Interviewer: The target is a haloacid dehalogenase family hydrolase from Lactobacillaceae.

Target sequence: MDLTFDCYGTLLDTRAIRNWFLKISQQNNLDGQAAWHQFESWEDRLMYGEPTLPYLVLLKRNLAYIDMTLKTGTLFSDQLSQLIAAYQALEPWPEVVTTLRQLRLAGNWVILMSNSTPELMTAHLKSLGHQVDQVILPEQTGCYKPEIKFFKYAAQQVSHDHIHVAMGYWWDVIPCRKMGWPVVWINRNGLTAFADNQPTATLPNLTGLPKFIQQFSESN

Starting nanobody, numbered sequentially: DVQLVESGGGLVQPGGSLRLSCAYSGSTSDIRSIDWYRQAPGKERELVAGIYRIVGLPADSTNYADSVKGRFTISRDSAKNTVYLQMNSLKPEDTAVYYCNAEVRRNRLASDYWGQGTQVTVSS

Computed backbone of the complex, before any changes:
Amino acid sequence: MDLTFDCYGTLLDTRAIRNWFLKISQQNNLDGQAAWHQFESWEDRLMYGEPTLPYLVLLKRNLAYIDMTLKTGTLFSDQLSQLIAAYQALEPWPEVVTTLRQLRLAGNWVILMSNSTPELMTAHLKSLGHQVDQVILPEQTGCYKPEIKFFKYAAQQVSHDHIHVAMGYWWDVIPCRKMGWPVVWINRNGLTAFADNQPTATLPNLTGLPKFIQQFSESN
Amino acid sequence: DVQLVESGGGLVQPGGSLRLSCAYSGSTSDIRSIDWYRQAPGKERELVAGIYRIVGLPADSTNYADSVKGRFTISRDSAKNTVYLQMNSLKPEDTAVYYCNAEVRRNRLASDYWGQGTQVTVSS
Repeated sequence: MDLTFDCYGTLLDTRAIRNWFLKISQQNNLDGQAAWHQFESWEDRLMYGEPTLPYLVLLKRNLAYIDMTLKTGTLFSDQLSQLIAAYQALEPWPEVVTTLRQLRLAGNWVILMSNSTPELMTAHLKSLGHQVDQVILPEQTGCYKPEIKFFKYAAQQVSHDHIHVAMGYWWDVIPCRKMGWPVVWINRNGLTAFADNQPTATLPNLTGLPKFIQQFSESN
Repeated sequence: DVQLVESGGGLVQPGGSLRLSCAYSGSTSDIRSIDWYRQAPGKERELVAGIYRIVGLPADSTNYADSVKGRFTISRDSAKNTVYLQMNSLKPEDTAVYYCNAEVRRNRLASDYWGQGTQVTVSS
């Protein structure tokens, strides 16, 4: 079966990026939450602006907007190389590599559907224990998730009997529902799904995923 | 139905260099990785370096054992169907038979193919 995965938050523990902003803020007597909240907000604004920016360009612009908003001169802009290194050092959640290996051994195809970029993906694939068979990125699709164009591009790459797996509710579960795709929501944060946009299944992490995939394949 | 042939092994002094070649042939379109393993006398075969083709990326991904990082470089020439292992700053501990392995994923199933091996000896 073809299995599509969200990467950031789903497979890789991105809390390290938040902690990176908190650390720089603390070292410079700034409100640590303000810089992180600005980063999150500007990422969304930049992802869906015109023209569509490559992710590393987006990161550079984001740091510049943080400096402008917080009046920090070039504090964050000067840190682009360090932010890229922090992304490259992202580690998987504890169960991820073992689970991806089990799924591949059972004959599944592991595909990332990620808002990342090829320049970062080499490090991410290494962190994921080389347990990924294919990637689908904005450089191929021309857009970022949750834009439906991303999912329509991916639909041409996957079998009809595929399953999507993601922590992102807005980025992944909602567009999967629009596409009529089976989606397993990796609800690491204990959130409540909207009544009118339920995932196919909800798991707290990847540990139960191989059993779910096996049972789903047998029923369909 | 994938064949692998290693070459480039030999005797070298400590601090020297060798370049190993792994030529692959046959049904090569489904090869996902080419890995170099080594086996010293009385030891188990261990991974040295790997080069992985990931659908959707323009460049190959690479991985190295900690013992060879910074000294060994894996690369691929797809036009020649050959993977190279450049081994620099060789140590006596690098003495082993070096094997290349191909992981093939066909119909989502994995199969491994092995070469015959090439001897590398690092000695004064």

All structures here are computed, so every effect on binding is a prediction, not a measurement.

What does V55A+L57Y+L109F do?

Designer: It is expected to hurt badly, so the starting design stays. There, in CDR2, V55 forms backbone hydrogen bonds with target D133 and V135, and L57 rests against target P118, M121 and V135. L109, in CDR3, only grazes the target. The mutant has no reliable placement, leaving the cause unclear.

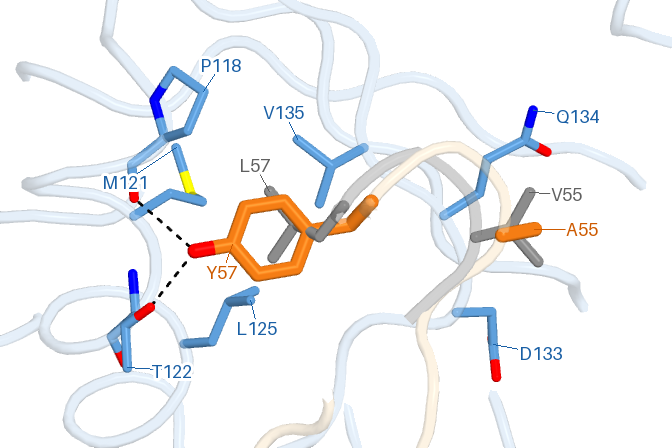
L57Y and V55A near target P118, M121 and V135, with old side chains gray, new ones orange and target residues blue. The close-ups each come from a single predicted structure, whose polar contacts are dashed; a bond that most other predictions lack is treated as absent in the text.

Interviewer: What about A110I, in CDR3?

Designer: The modelled interface improves, making this the best design so far. Alanine has no lasting contact, whereas the longer isoleucine reaches R104 and L105 on a target helix, probably burying nonpolar surface. Binder E103 also gains a salt bridge to target R101, while binder R105 stops packing against target R104.

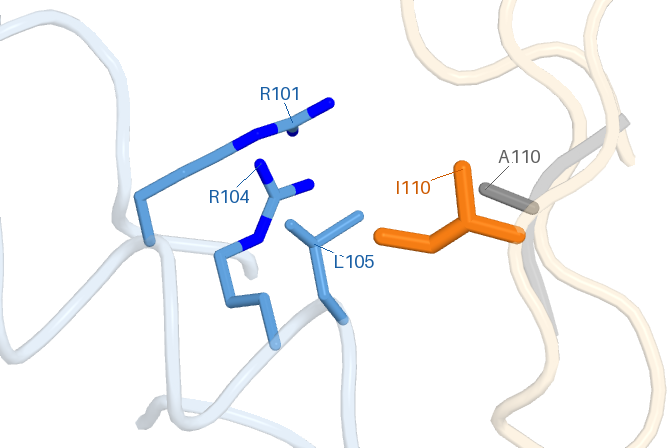
A110I beside target R101, R104 and L105.

Interviewer: And adding R32H+I54F+R108Y?

Designer: That is expected to help, and all three carry forward. F54 keeps the contact with target L125 and exchanges Q134 for H130 and V132. Y108 replaces a salt bridge to target D2 with a hydrogen bond and lies across M1, G107, N108 and W109. In CDR1, H32 only brushes the target, giving up arginine's contacts with W109 and the D133 backbone, and binder E103 loses its bridge to R101. Broader aromatic packing may outweigh these losses, but no substitution is isolated.

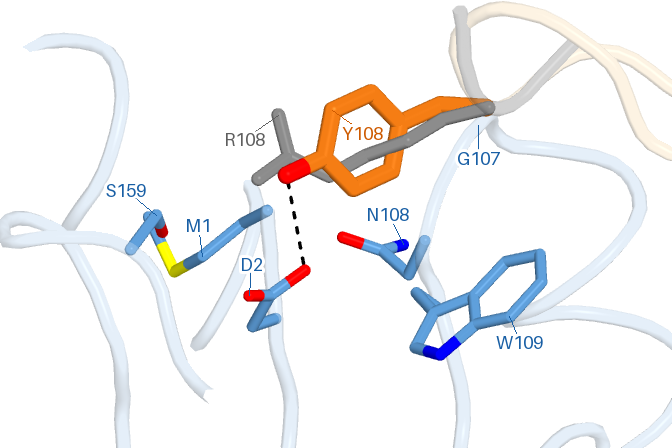
R108Y with target M1, D2, G107, N108 and W109.

Interviewer: How does Y52P+F54G+Y108N fare?

Designer: By the model, it is far less likely to bind, and it is dropped. It removes two rings that touch target H130 and another that covers the patch around target D2. Lost packing or an altered CDR2 backbone could explain why no dependable pose emerges.

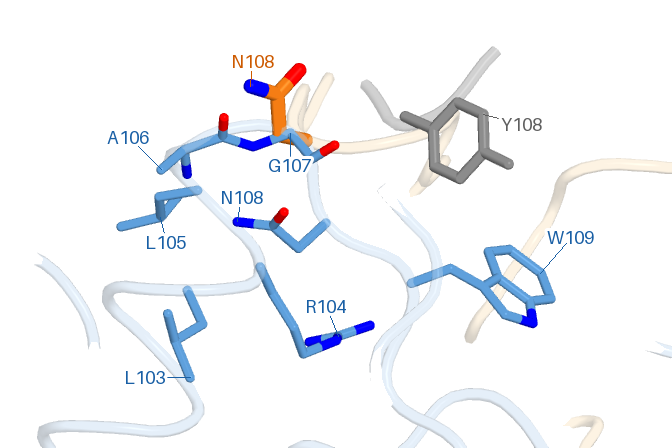
Y108N laid onto the earlier pose, near target G107, N108 and W109.

Interviewer: What happens with L57F+R105V+D112Q?

Designer: The modelled interface improves, and this becomes the best design so far. F57 keeps leucine's partners and adds target T122, L125 and L137, a largely hydrophobic patch that plausibly suits a ring. V105 still touches target W109; it loses arginine's bonds to N108 and D133, but also removes a positive charge from beside target R104. Q112 skims target R101, where aspartate had no stable contact. Elsewhere, binder V55 reaches target W109, the binder's G56 backbone bonds to target Q140, and E103 regains its bridge to R101. The credit cannot be divided.

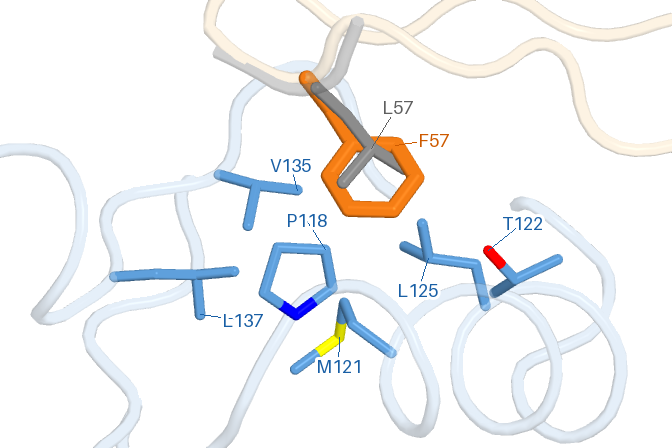
L57F among target P118, M121, T122, L125, V135 and L137.

Interviewer: What does F54W do?

Designer: It is expected to hurt greatly, so phenylalanine stays. F54 sits against target L125, H130 and V132. Tryptophan may be too bulky there, though there is no trustworthy pose to confirm it.

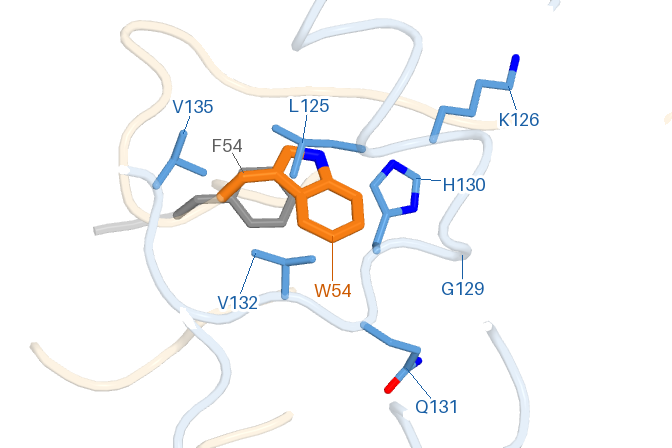
F54W overlaid on the earlier pose, with target L125, H130 and V132.

Interviewer: And F54R?

Designer: The modelled interface deteriorates sharply, and the mutant is set aside without a settled pose. A flexible, charged side chain probably replaces the ring's packing poorly, especially near target K126.

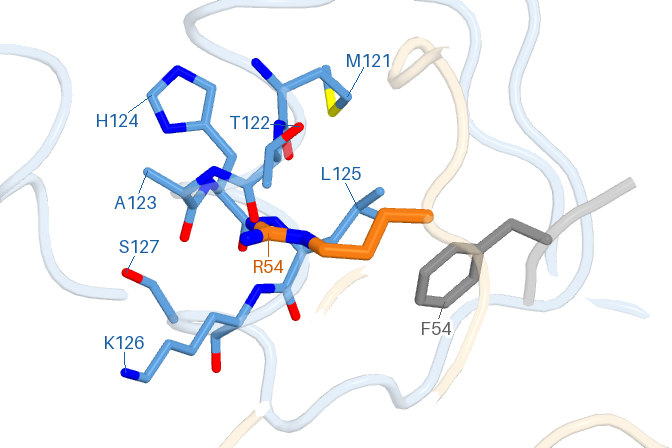
F54R on the earlier pose, near target T122, L125 and K126.

Interviewer: What about H32Q?

Designer: Binding becomes much less likely, by the model, so histidine remains. In the best design so far, H32 packs against target H130 and hydrogen-bonds to the backbone of H130 and V132. Glutamine can also form hydrogen bonds, yet gives no convincing complex, suggesting that the ring's shape matters.

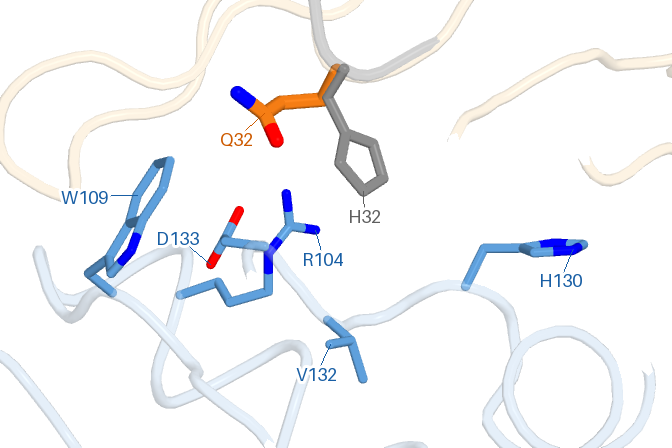
H32Q on the earlier pose, with target H130, V132 and D133.

Interviewer: How does E103G+V105I+Y108E do?

Designer: It is expected to hurt severely and is discarded, its placement uncertain. Glycine cannot make E103's salt bridges to target R101 and R104, glutamate puts a negative charge where Y108 meets target D2, and isoleucine adds bulk by target W109. Any of these could contribute.

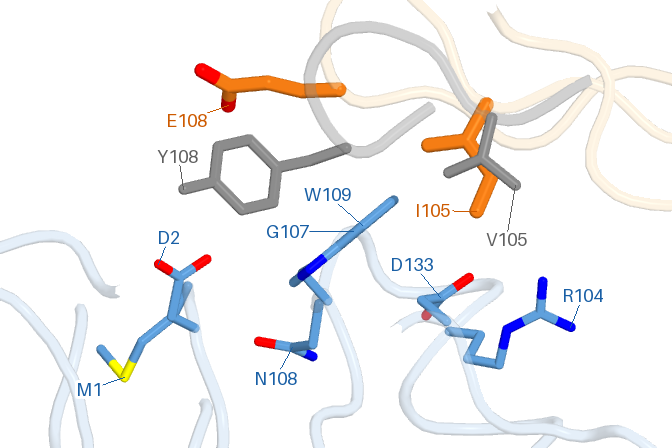
Y108E and V105I on the earlier pose, near target D2, R104 and W109.

Interviewer: And Y52T+G56N+Q112Y?

Designer: The modelled interface deteriorates greatly, so none is kept. Threonine removes the ring touching target H130, asparagine may disturb the glycine backbone that bonds to target Q140, and tyrosine enlarges a residue at the edge of target R101. With no clear pose, the cause stays open.

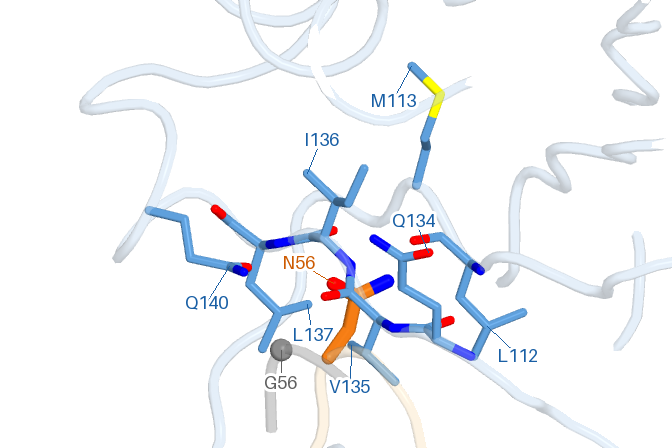
G56N on the earlier pose, beside target V135, L137 and Q140.

Interviewer: What does V55A do alone?

Designer: The model finds it far less likely to bind, and valine stays. V55 pairs its backbone with target D133 and V135 while packing against W109 and Q134. Alanine has the same backbone groups but yields no reliable complex, so valine's packing, or its preference for an extended backbone, may support that pairing.

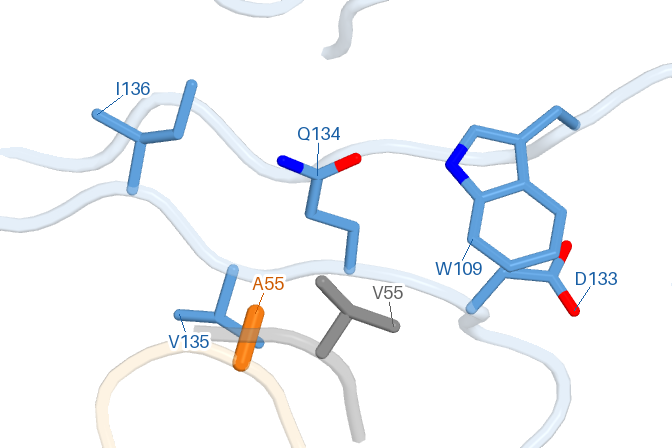
V55A on the earlier pose, with target W109, D133, Q134 and V135.

Interviewer: What about I110Y?

Designer: That is expected to hurt substantially and is not kept. Isoleucine fits against target R104 and L105, whereas the tyrosine mutant cannot be placed with confidence. Alanine seems too short for this site, and tyrosine perhaps too large or polar.

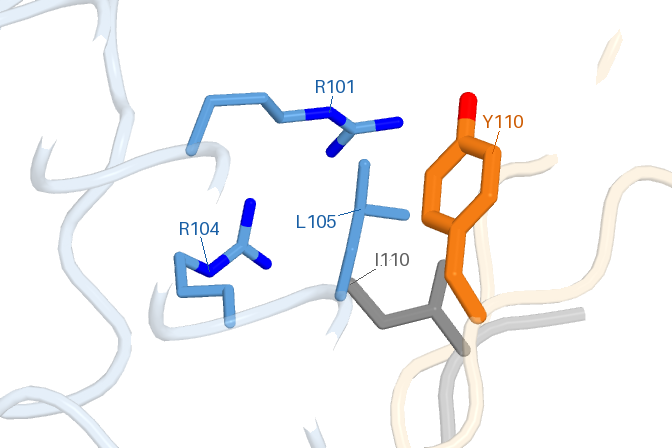
I110Y on the earlier pose, beside target R101, R104 and L105.

Interviewer: And Y52F+V105I+I110P?

Designer: The modelled interface deteriorates drastically, leaving the best design so far unchanged. Position 52 loses a hydroxyl near target H130, 105 grows beside target W109, and proline replaces the side chain on target R104 and L105. Proline might distort CDR3, but there is no firm pose, and the effects cannot be separated.

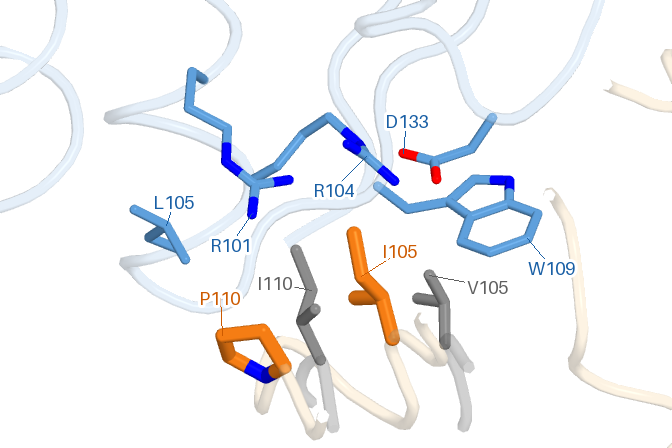
V105I and I110P on the earlier pose, near target R104, L105 and W109.

Interviewer: What does V105H do?

Designer: It is expected to help, and it is kept. Valine touches only target W109. Histidine also packs against target R104 and D133, and hydrogen-bonds to D133 and the N108 backbone. It seems to recover the original arginine's polar partners without a full positive charge beside R104.

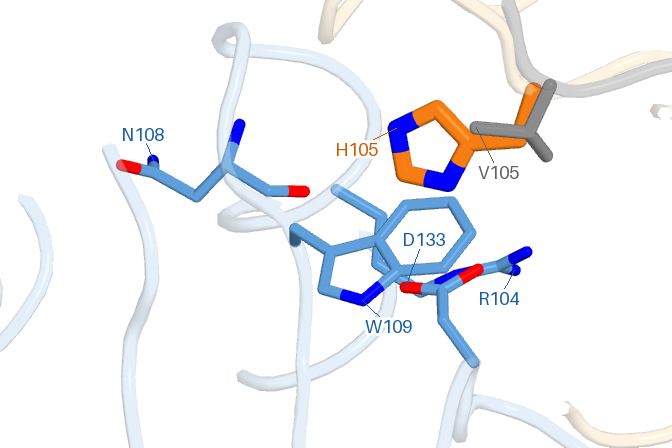
V105H with target R104, N108, W109 and D133.

Interviewer: Which design is best overall?

Designer: The one carrying R32H+I54F+L57F+R105H+R108Y+A110I+D112Q. Its interface is confidently modelled, and it is predicted to be far more likely to bind than the start.

Final sequence: DVQLVESGGGLVQPGGSLRLSCAYSGSTSDIHSIDWYRQAPGKERELVAGIYRFVGFPADSTNYADSVKGRFTISRDSAKNTVYLQMNSLKPEDTAVYYCNAEVHRNYLISQYWGQGTQVTVSS

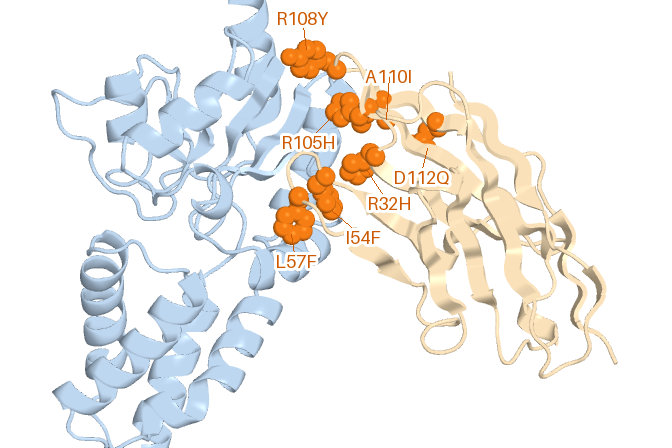
The whole final complex, target pale blue and binder pale orange, with side chains that differ from the start as orange spheres.

Interviewer: What does this target want from a binder?

Designer: The predictions favor a hydrophobic CDR2: phenylalanine at 54 against target L125, H130 and V132, valine at 55 paired along target D133 to V135, and phenylalanine at 57 on the patch around target M121. Binder H32, Y52 and S61 also engage target H130.

In CDR3, they favor glutamate at 103 facing target R101 and R104, histidine at 105 bonding to target N108 and D133, tyrosine at 108 by target D2 and W109, and a medium-sized aliphatic residue at 110. Support for 52, 57, 103 and 108 comes only from contacts and combined substitutions.

They disfavor tryptophan or arginine at 54, alanine at 55, glutamine at 32 and tyrosine at 110, where shape appears to matter as well as chemistry.